# Substitutions in a nanobody designed against the RNA polymerase omega subunit

The target, the omega subunit of bacterial DNA-directed RNA polymerase: MAMELKKLDYPELETLYKKTGGKYRLTVLLQRRVNELVRGAPKLIAGEQSKDFIGIALEELKQGKISLAEDNQTVVKS

The starting binder, a nanobody (VHH): EVQLVESGGGVVQPGGSLRLSCVASRIDDDSIFMAWYRQTPGNQRDWLATIFSNGFAYYADSVKGRFTVSRDNAKNTVYLQMNSLRPEDTALYYCRDRLFDYWGQGTLVTVSS

The two are predicted to dock like this:
């Protein structure tokens, strides 16, 4: 059994808000990164992945591979 | 407590259209990711589409071009417009709030000749 999307709860969500600078910035970051992945951008995490682009982007964020620039628009890769 | 209620399912002939609705019980819930899934007997739920709170949406290849997801944030409602329906689209359709991992009860769509 495999989940299509990774489950989030309130403590993990607060961690993501702190990491990105808030709900607005988290939303923009994930939307823009998912759009890049849908358009064929390479994943920044290792391993075989399903087509769960939100899960991929969340893991990239958790691993510190992506962030949102101060312009609130640009996905920054590390 | 968040509850999701799907509606709009029914019986339709091949080539037909249906619009499904998913209403969330909390208006102030910041549901960043709302998604549609479907399930056929004996199979796992298949992801179909996801829409972000800002309106960006993306789709599984199997439904791209035929299905459109949209949302009305004022009504806390997400829609799935299904066009050019085929018998293989027959399934129980669920919406899901990915952020809190809530599922609706499902609405049945039957496409039969």
């Amino acid at each position: 059994m495999a989940m299509e999307l990774k489950k989030l709860d309130y403590p993990e969500l607060e961690t993501l808000y702190k990491k990105t600078g808030g709900k607005y910035r988290l939303t923009v970051l994930l939307q823009r990164r998912v759009n890049e992945l849908v358009r064929g951008a390479p994943k920044l995490i290792a391993g075989e992945q399903s087509k769960d682009f939100i899960g991929i982007a969340l893991e990239e964020l958790k691993q510190g591979k992506i962030s949102l620039a101060e312009d609130n628009q640009t996905v920054v890769k590390s | 407590e968040v509850q999701l209620v799907e509606s709009g399912g029914g019986v339709v002939q091949p080539g037909g259209s249906l619009r499904l609705s998913c209403v969330a019980s909390r208006i102030d819930d910041d549901s960043i990711f709302m998604a549609w899934y479907r399930q056929t007997p004996g199979n796992q739920r298949d992801w179909l589409a996801t829409i972000f709170s800002n309106g960006f949406a993306y789709y599984a290849d199997s439904v791209k071009g035929r299905f459109t997801v949209s949302r009305d944030n004022a009504k806390n409602t997400v829609y799935l417009q299904m066009n050019s329906l085929r018998p293989e689209d027959t399934a129980l359709y669920y919406c899901r709030d990915r952020l809190f991992d809530y599922w609706g009860q499902g609405t049945l769509v039957t496409v039969s000749s």

The site was mostly helical. It included the target's hydrophobic L13, L26, L30, V34, I54 and L58, the tyrosines Y10, Y17 and Y24, and the polar K23, T27 and Q31, with K7, L8, D9 and D52 in loops. Initially, the binder's CDR1 lay near target K23 and T27, CDR2 near Q31 and V34, and CDR3 near K7, Y10 and L13.

Numbering is sequential along each chain and follows no antibody scheme. Every structure and binding outcome here is a prediction, with no affinity measurements behind it. Each mutant was compared with the parent, meaning the best design up to that point.

## 1. S31->P + F100->L

Relative to the parent, S31->P + F100->L strengthened the predicted association with the target. In CDR3, F100 had rested against target Y10, and leucine kept that contact while also reaching L8, perhaps because a branched chain fitted the loop better than a flat ring. Position 31 in CDR1 made no lasting contact as either residue, though proline may have stiffened the loop. The two effects could not be separated, and both substitutions were carried forward.

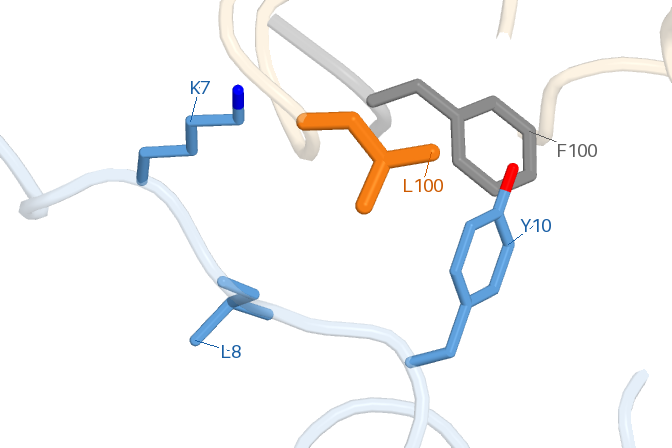
F100->L beside target K7, L8 and Y10, with the old side chain gray, the new one orange and target residues blue. Throughout, dashed lines are the polar contacts of just the one model drawn; some don't hold up in repeat predictions, and the text doesn't count them.

## 2. I32->Y + F33->H

I32->Y + F33->H was expected to weaken binding greatly. In the parent's CDR1, I32 lay against target K23, L26 and T27, and F33 against I54. The mutant could not be placed reliably on the target. Extra bulk at 32 or polarity at 33 may have spoiled these largely nonpolar contacts.

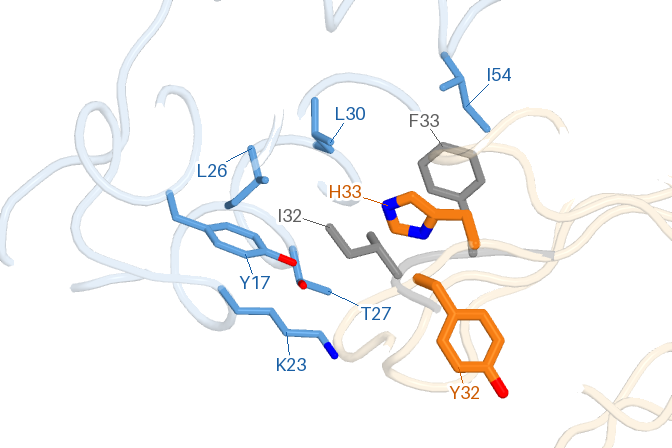
I32->Y + F33->H laid onto the parent's pose, with target Y17, K23, L26, T27, L30 and I54.

## 3. D28->P + S53->L + Y58->L

The D28->P + S53->L + Y58->L change helped predicted binding. In CDR1, P28 met target Y10, where aspartate had made no stable contact. In CDR2, S53 had only grazed target T27, whereas leucine leaned on K23. Binder L58 kept the tyrosine's contact with target V34 but gave up V38 and F53. The new nonpolar contacts plausibly outweighed those losses, though no single substitution could be credited. This mutant became the parent.

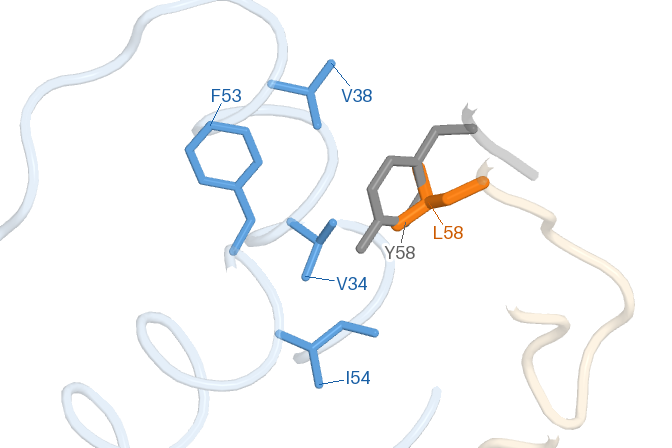
Y58->L with target V34, V38, F53 and I54.

## 4. F52->H

Once F52->H was introduced, the modelled interaction weakened sharply. The binder's F52, in CDR2, had nestled against target Q31, V34 and I54, and with histidine no dependable pose emerged. A smaller, polar ring was probably a poor match for this mostly hydrophobic patch.

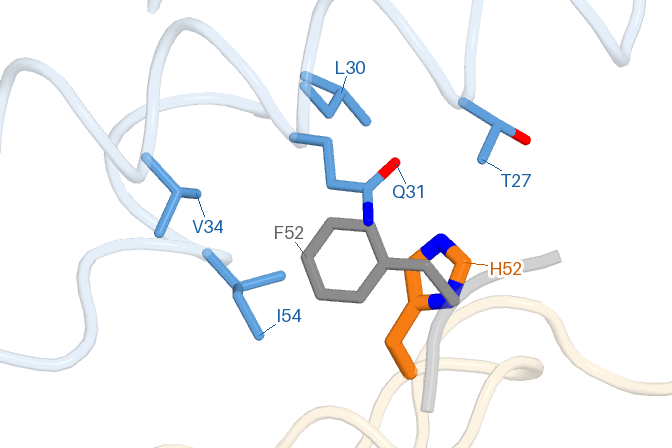
F52->H with target T27, L30, Q31, V34 and I54.

## 5. F52->Y + F56->Y

With F52->Y + F56->Y, the binder was predicted to underperform the parent by a wide margin. Both CDR2 rings had touched target Q31, with F52 also covering V34 and I54, and the mutant's position was left uncertain. Each substitution added only a hydroxyl, but burying one without a hydrogen-bond partner is costly. This pair alone could not show which position mattered.

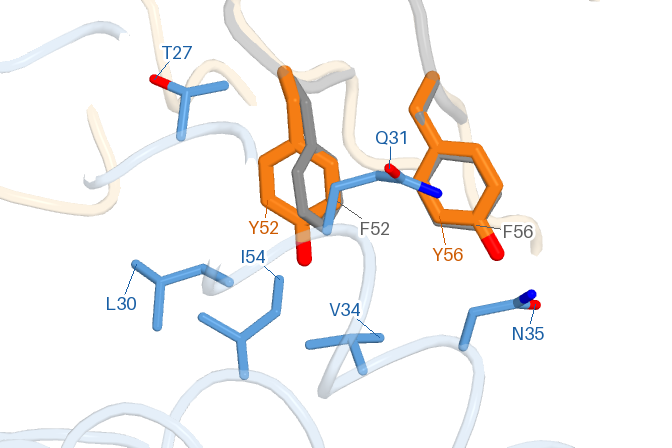
F52->Y + F56->Y laid onto the parent's pose, with target T27, L30, Q31, V34, N35 and I54.

## 6. D30->N

D30->N brought essentially no change in predicted binding. This CDR1 aspartate had only brushed target K23 in the parent, and asparagine made a backbone hydrogen bond with that lysine. The charge seemed dispensable, and the parent was retained.

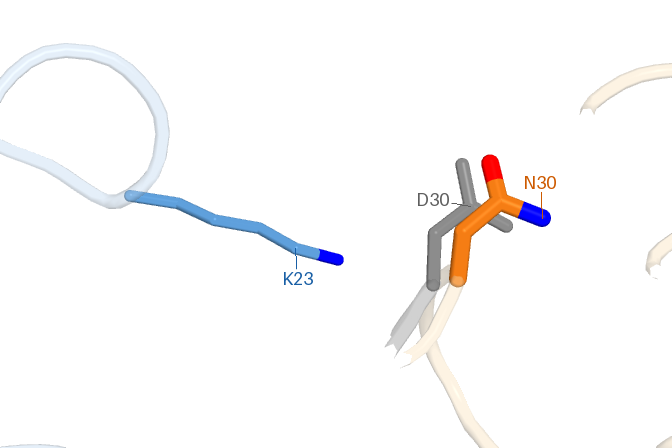
D30->N beside target K23.

## 7. L53->E + L58->A

Relative to the parent, L53->E + L58->A greatly weakened the computed association. In CDR2, E53 replaced leucine's packing against target K23 with a salt bridge, while A58 kept only faint contact with V34 and V38. The binder shifted, and its L99 lost a backbone hydrogen bond with target L8. New hydrogen bonds formed to target D52 and Q31, but the polar gains apparently did not repay the lost packing and the displacement.

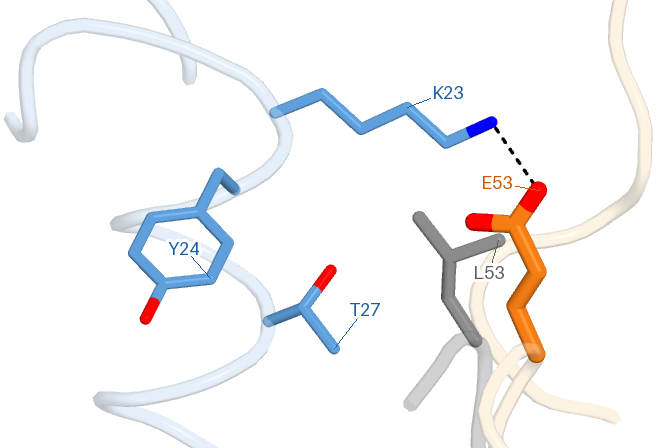
L53->E with target K23, Y24 and T27.

## 8. P28->Y + T50->F

P28->Y + T50->F was expected to weaken binding. The larger residues found no new partners: position 28 in CDR1 still met target Y10, and position 50 in CDR2 still met I54. Binder F33 lost target L30, while I32 regained T27. Crowding near the binder's F33 or loss of proline's rigidity could have been responsible.

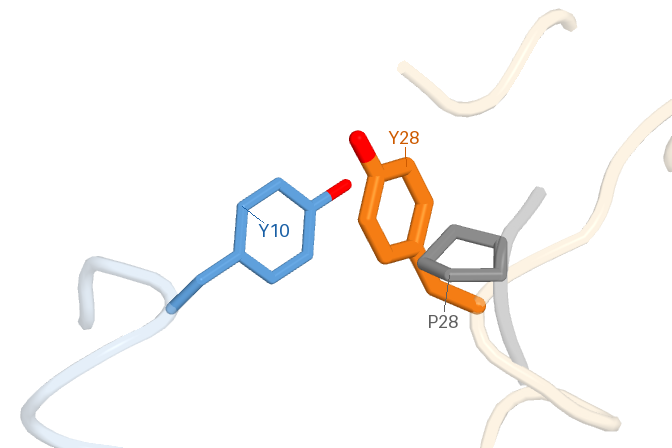
P28->Y beside target Y10.

## 9. D29->Q + N54->L + L99->V

The D29->Q + N54->L + L99->V change hurt predicted binding. In CDR1, glutamine gave up D29's salt bridge with target K23. In CDR3, valine still touched target L8 but lost L99's backbone hydrogen bond to it and no longer reached target L58. These losses probably outweighed the wider reach of binder L54 in CDR2, which added target Y24 to the existing T27 contact.

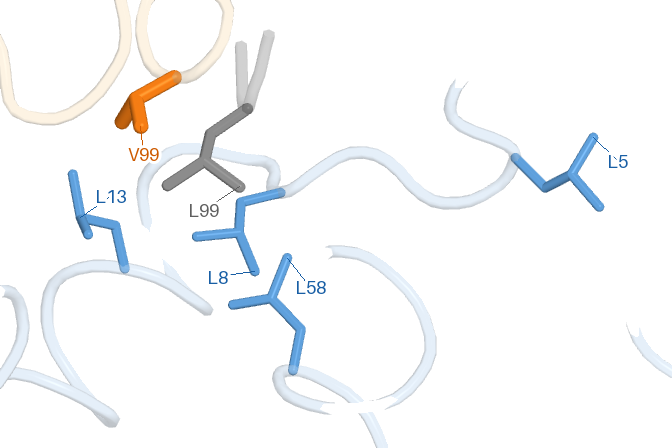
L99->V with target L5, L8, L13 and L58.

## 10. D101->W

Once D101->W was introduced, the predicted interaction weakened. The CDR3 aspartate had sat against target K7, and tryptophan spread across L5, K6 and K7. Broader contact was therefore no benefit, possibly because an acid suited this lysine-rich stretch better than a large hydrophobe.

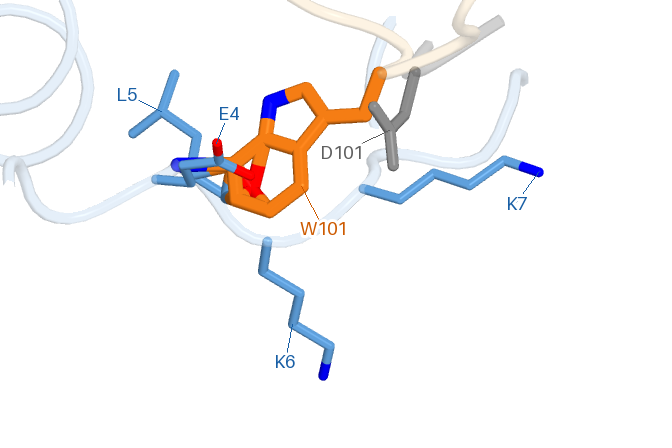
D101->W with target E4, L5, K6 and K7.

## 11. F33->V

With F33->V, the binder was predicted to outperform the parent by a wide margin. The CDR1 phenylalanine had pressed against target L30 and I54, whereas valine merely skimmed I54. The gains appeared elsewhere: binder D30 formed a salt bridge with target K23, I32 reached T27, and R98 settled against I54. Binder T50 and L99 lost packing against target I54 and L8, respectively. Removing the ring may have let the surrounding residues seat better. V33 was carried forward.

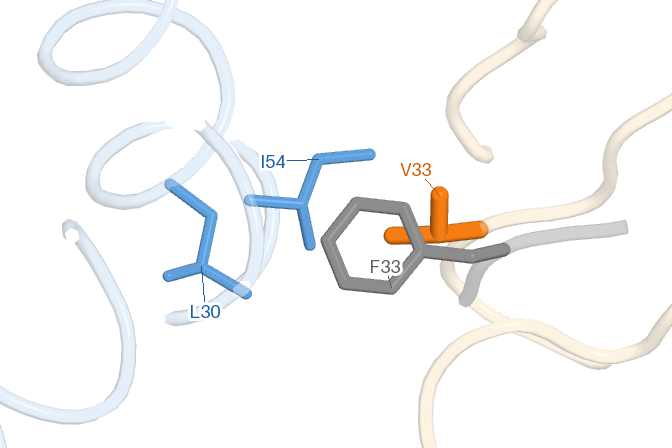
F33->V with target L30 and I54.

## 12. D30->T + T50->A

D30->T + T50->A left predicted binding about the same. At binder position 30, a backbone hydrogen bond with target K23 replaced the salt bridge, and neighbouring D29 gained a hydrogen bond to target Y17. Position 50 made only glancing contact with target I54 either way. Neither original side chain seemed essential, and the parent stayed.

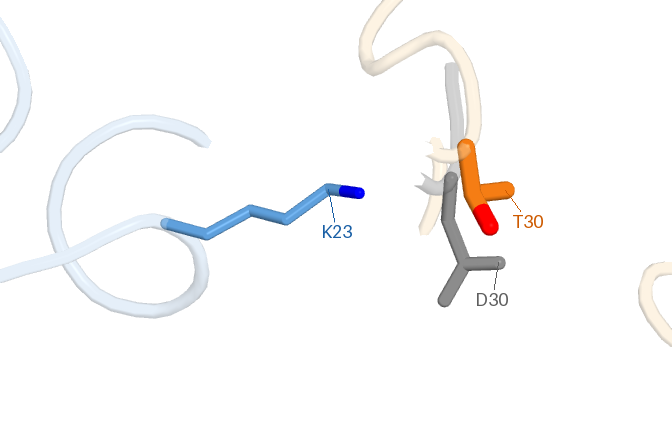
D30->T beside target K23.

## 13. F52->N + L53->S + R98->L

Relative to the parent, F52->N + L53->S + R98->L severely weakened the modelled association. Binder F52 had covered target L30, Q31 and V34, and L53 had covered K23, Y24 and T27. R98, in CDR3, had formed a salt bridge with target D52 and rested on I54. No trustworthy pose remained. Losing both hydrophobic bulk and a charge pair was a likely cause, although the individual costs were unknown.

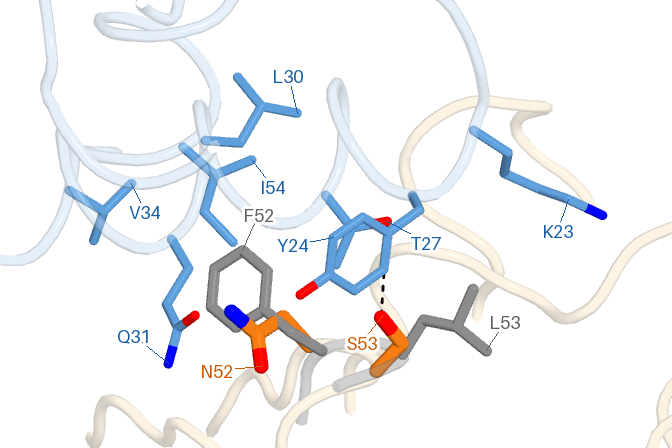
F52->N + L53->S with target K23, Y24, T27, L30, Q31, V34 and I54.

## 14. L99->E

L99->E was expected to weaken binding greatly. This CDR3 leucine had tucked against target L30 and L58 while hydrogen bonding, backbone to backbone, with L8. Glutamate kept none of this and only grazed target K7. The pose shifted, pulling binder L53 off target Y24 and T27, and L100 off L8. A charge was presumably too costly to bury among the target's leucines.

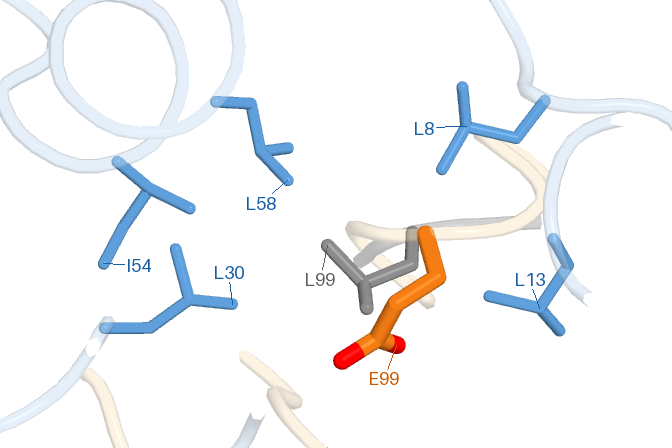
L99->E with target L8, L13, L30, I54 and L58.

## 15. F56->L

The F56->L change hurt predicted binding. Both side chains at this CDR2 position lay against target Q31, and binder T50 gained packing against I54, so the contacts did not explain the decline. A flat ring may simply have covered the glutamine better.

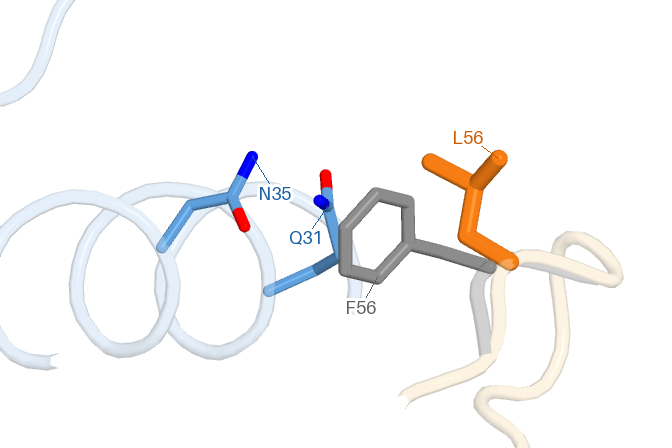
F56->L with target Q31 and N35.

## 16. F52->Y

Once F52->Y was introduced on its own, the predicted interaction weakened sharply. Phenylalanine had sat against target L30, Q31 and V34. The mutant adopted a different pose, with tyrosine against target V34, V38 and F53 and hydrogen bonded to D52 and the backbone of F53 and I54. The original patch apparently could not accommodate the hydroxyl, consistent with the histidine and asparagine mutants.

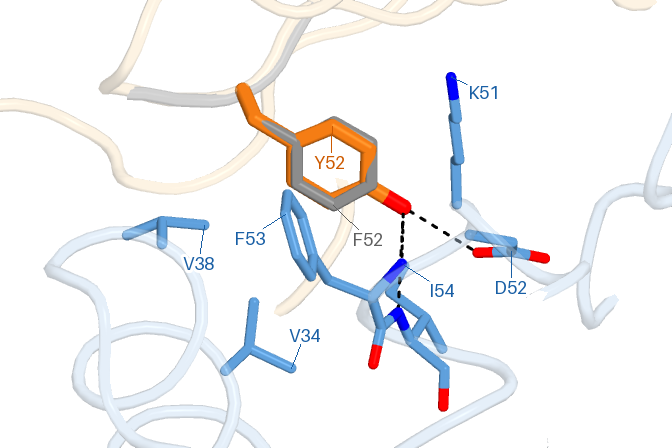
F52->Y with the parent laid onto the new pose, showing target V34, V38, K51, D52, F53 and I54.

## 17. I32->W + L100->V + D101->S

With I32->W + L100->V + D101->S, the binder was predicted to fall far short of the parent. Binder I32 had fitted among target Y17, K23, L26 and T27, L100 had spanned L8, D9, Y10 and L13, and D101 had touched K7. The mutant had no convincing placement. Tryptophan may have been too large, as tyrosine may have been earlier, but the shortened CDR3 side chains could also have contributed.

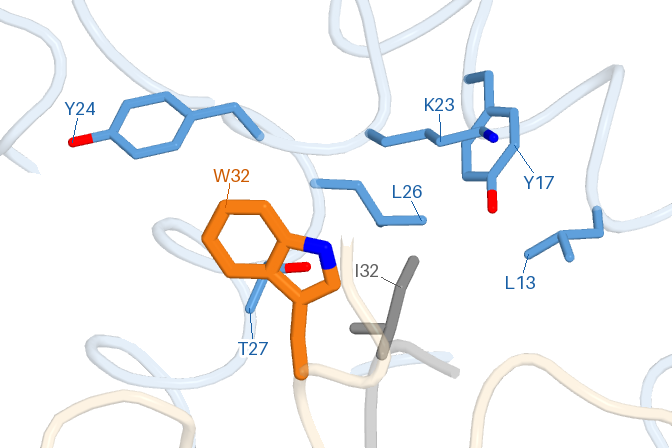
I32->W with target L13, Y17, K23, Y24, L26 and T27.

## The final design and what the target favored

The best design was mutant 11: EVQLVESGGGVVQPGGSLRLSCVASRIPDDPIVMAWYRQTPGNQRDWLATIFLNGFALYADSVKGRFTVSRDNAKNTVYLQMNSLRPEDTALYYCRDRLLDYWGQGTLVTVSS

It carried D28->P + S31->P + F33->V + S53->L + Y58->L + F100->L. It was predicted to bind far better than the starting nanobody, and its interface was modelled with confidence.

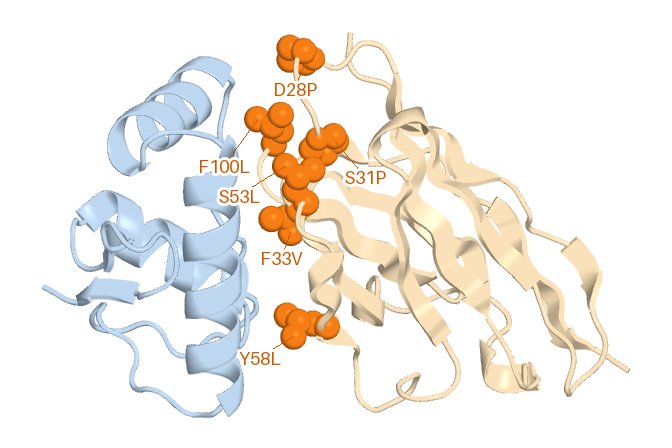
The final complex, with the target pale blue, the binder pale orange and side chains that differ from the start as orange spheres.

The predictions favored well-fitted hydrophobic side chains at the heart of the interface. The clearest cases were the binder's F52, against target L30, Q31 and V34, and its L99, against target L30 and L58 with a backbone hydrogen bond to L8. Phenylalanine was preferred to leucine at binder position 56, and valine to phenylalanine at 33. The binder's I32 and L53 along the target's K23 helix, and its P28 and L100 by target Y10, also appeared favorable, although they were only changed alongside other residues.

Around this core, the favored design paired binder D29 with target K23 and R98 with target D52, and kept D101 beside target K7. Binder position 30 tolerated neutral polar residues.

The predictions argued against polar groups at binder position 52, an acid at 99 and a bulky aromatic at 33 or 101. Less directly, they discouraged large rings at 28, 32 and 50, and polar residues at 53. Extra contacts or a new salt bridge did not by themselves improve predicted binding, and the largest gain came from making one side chain smaller.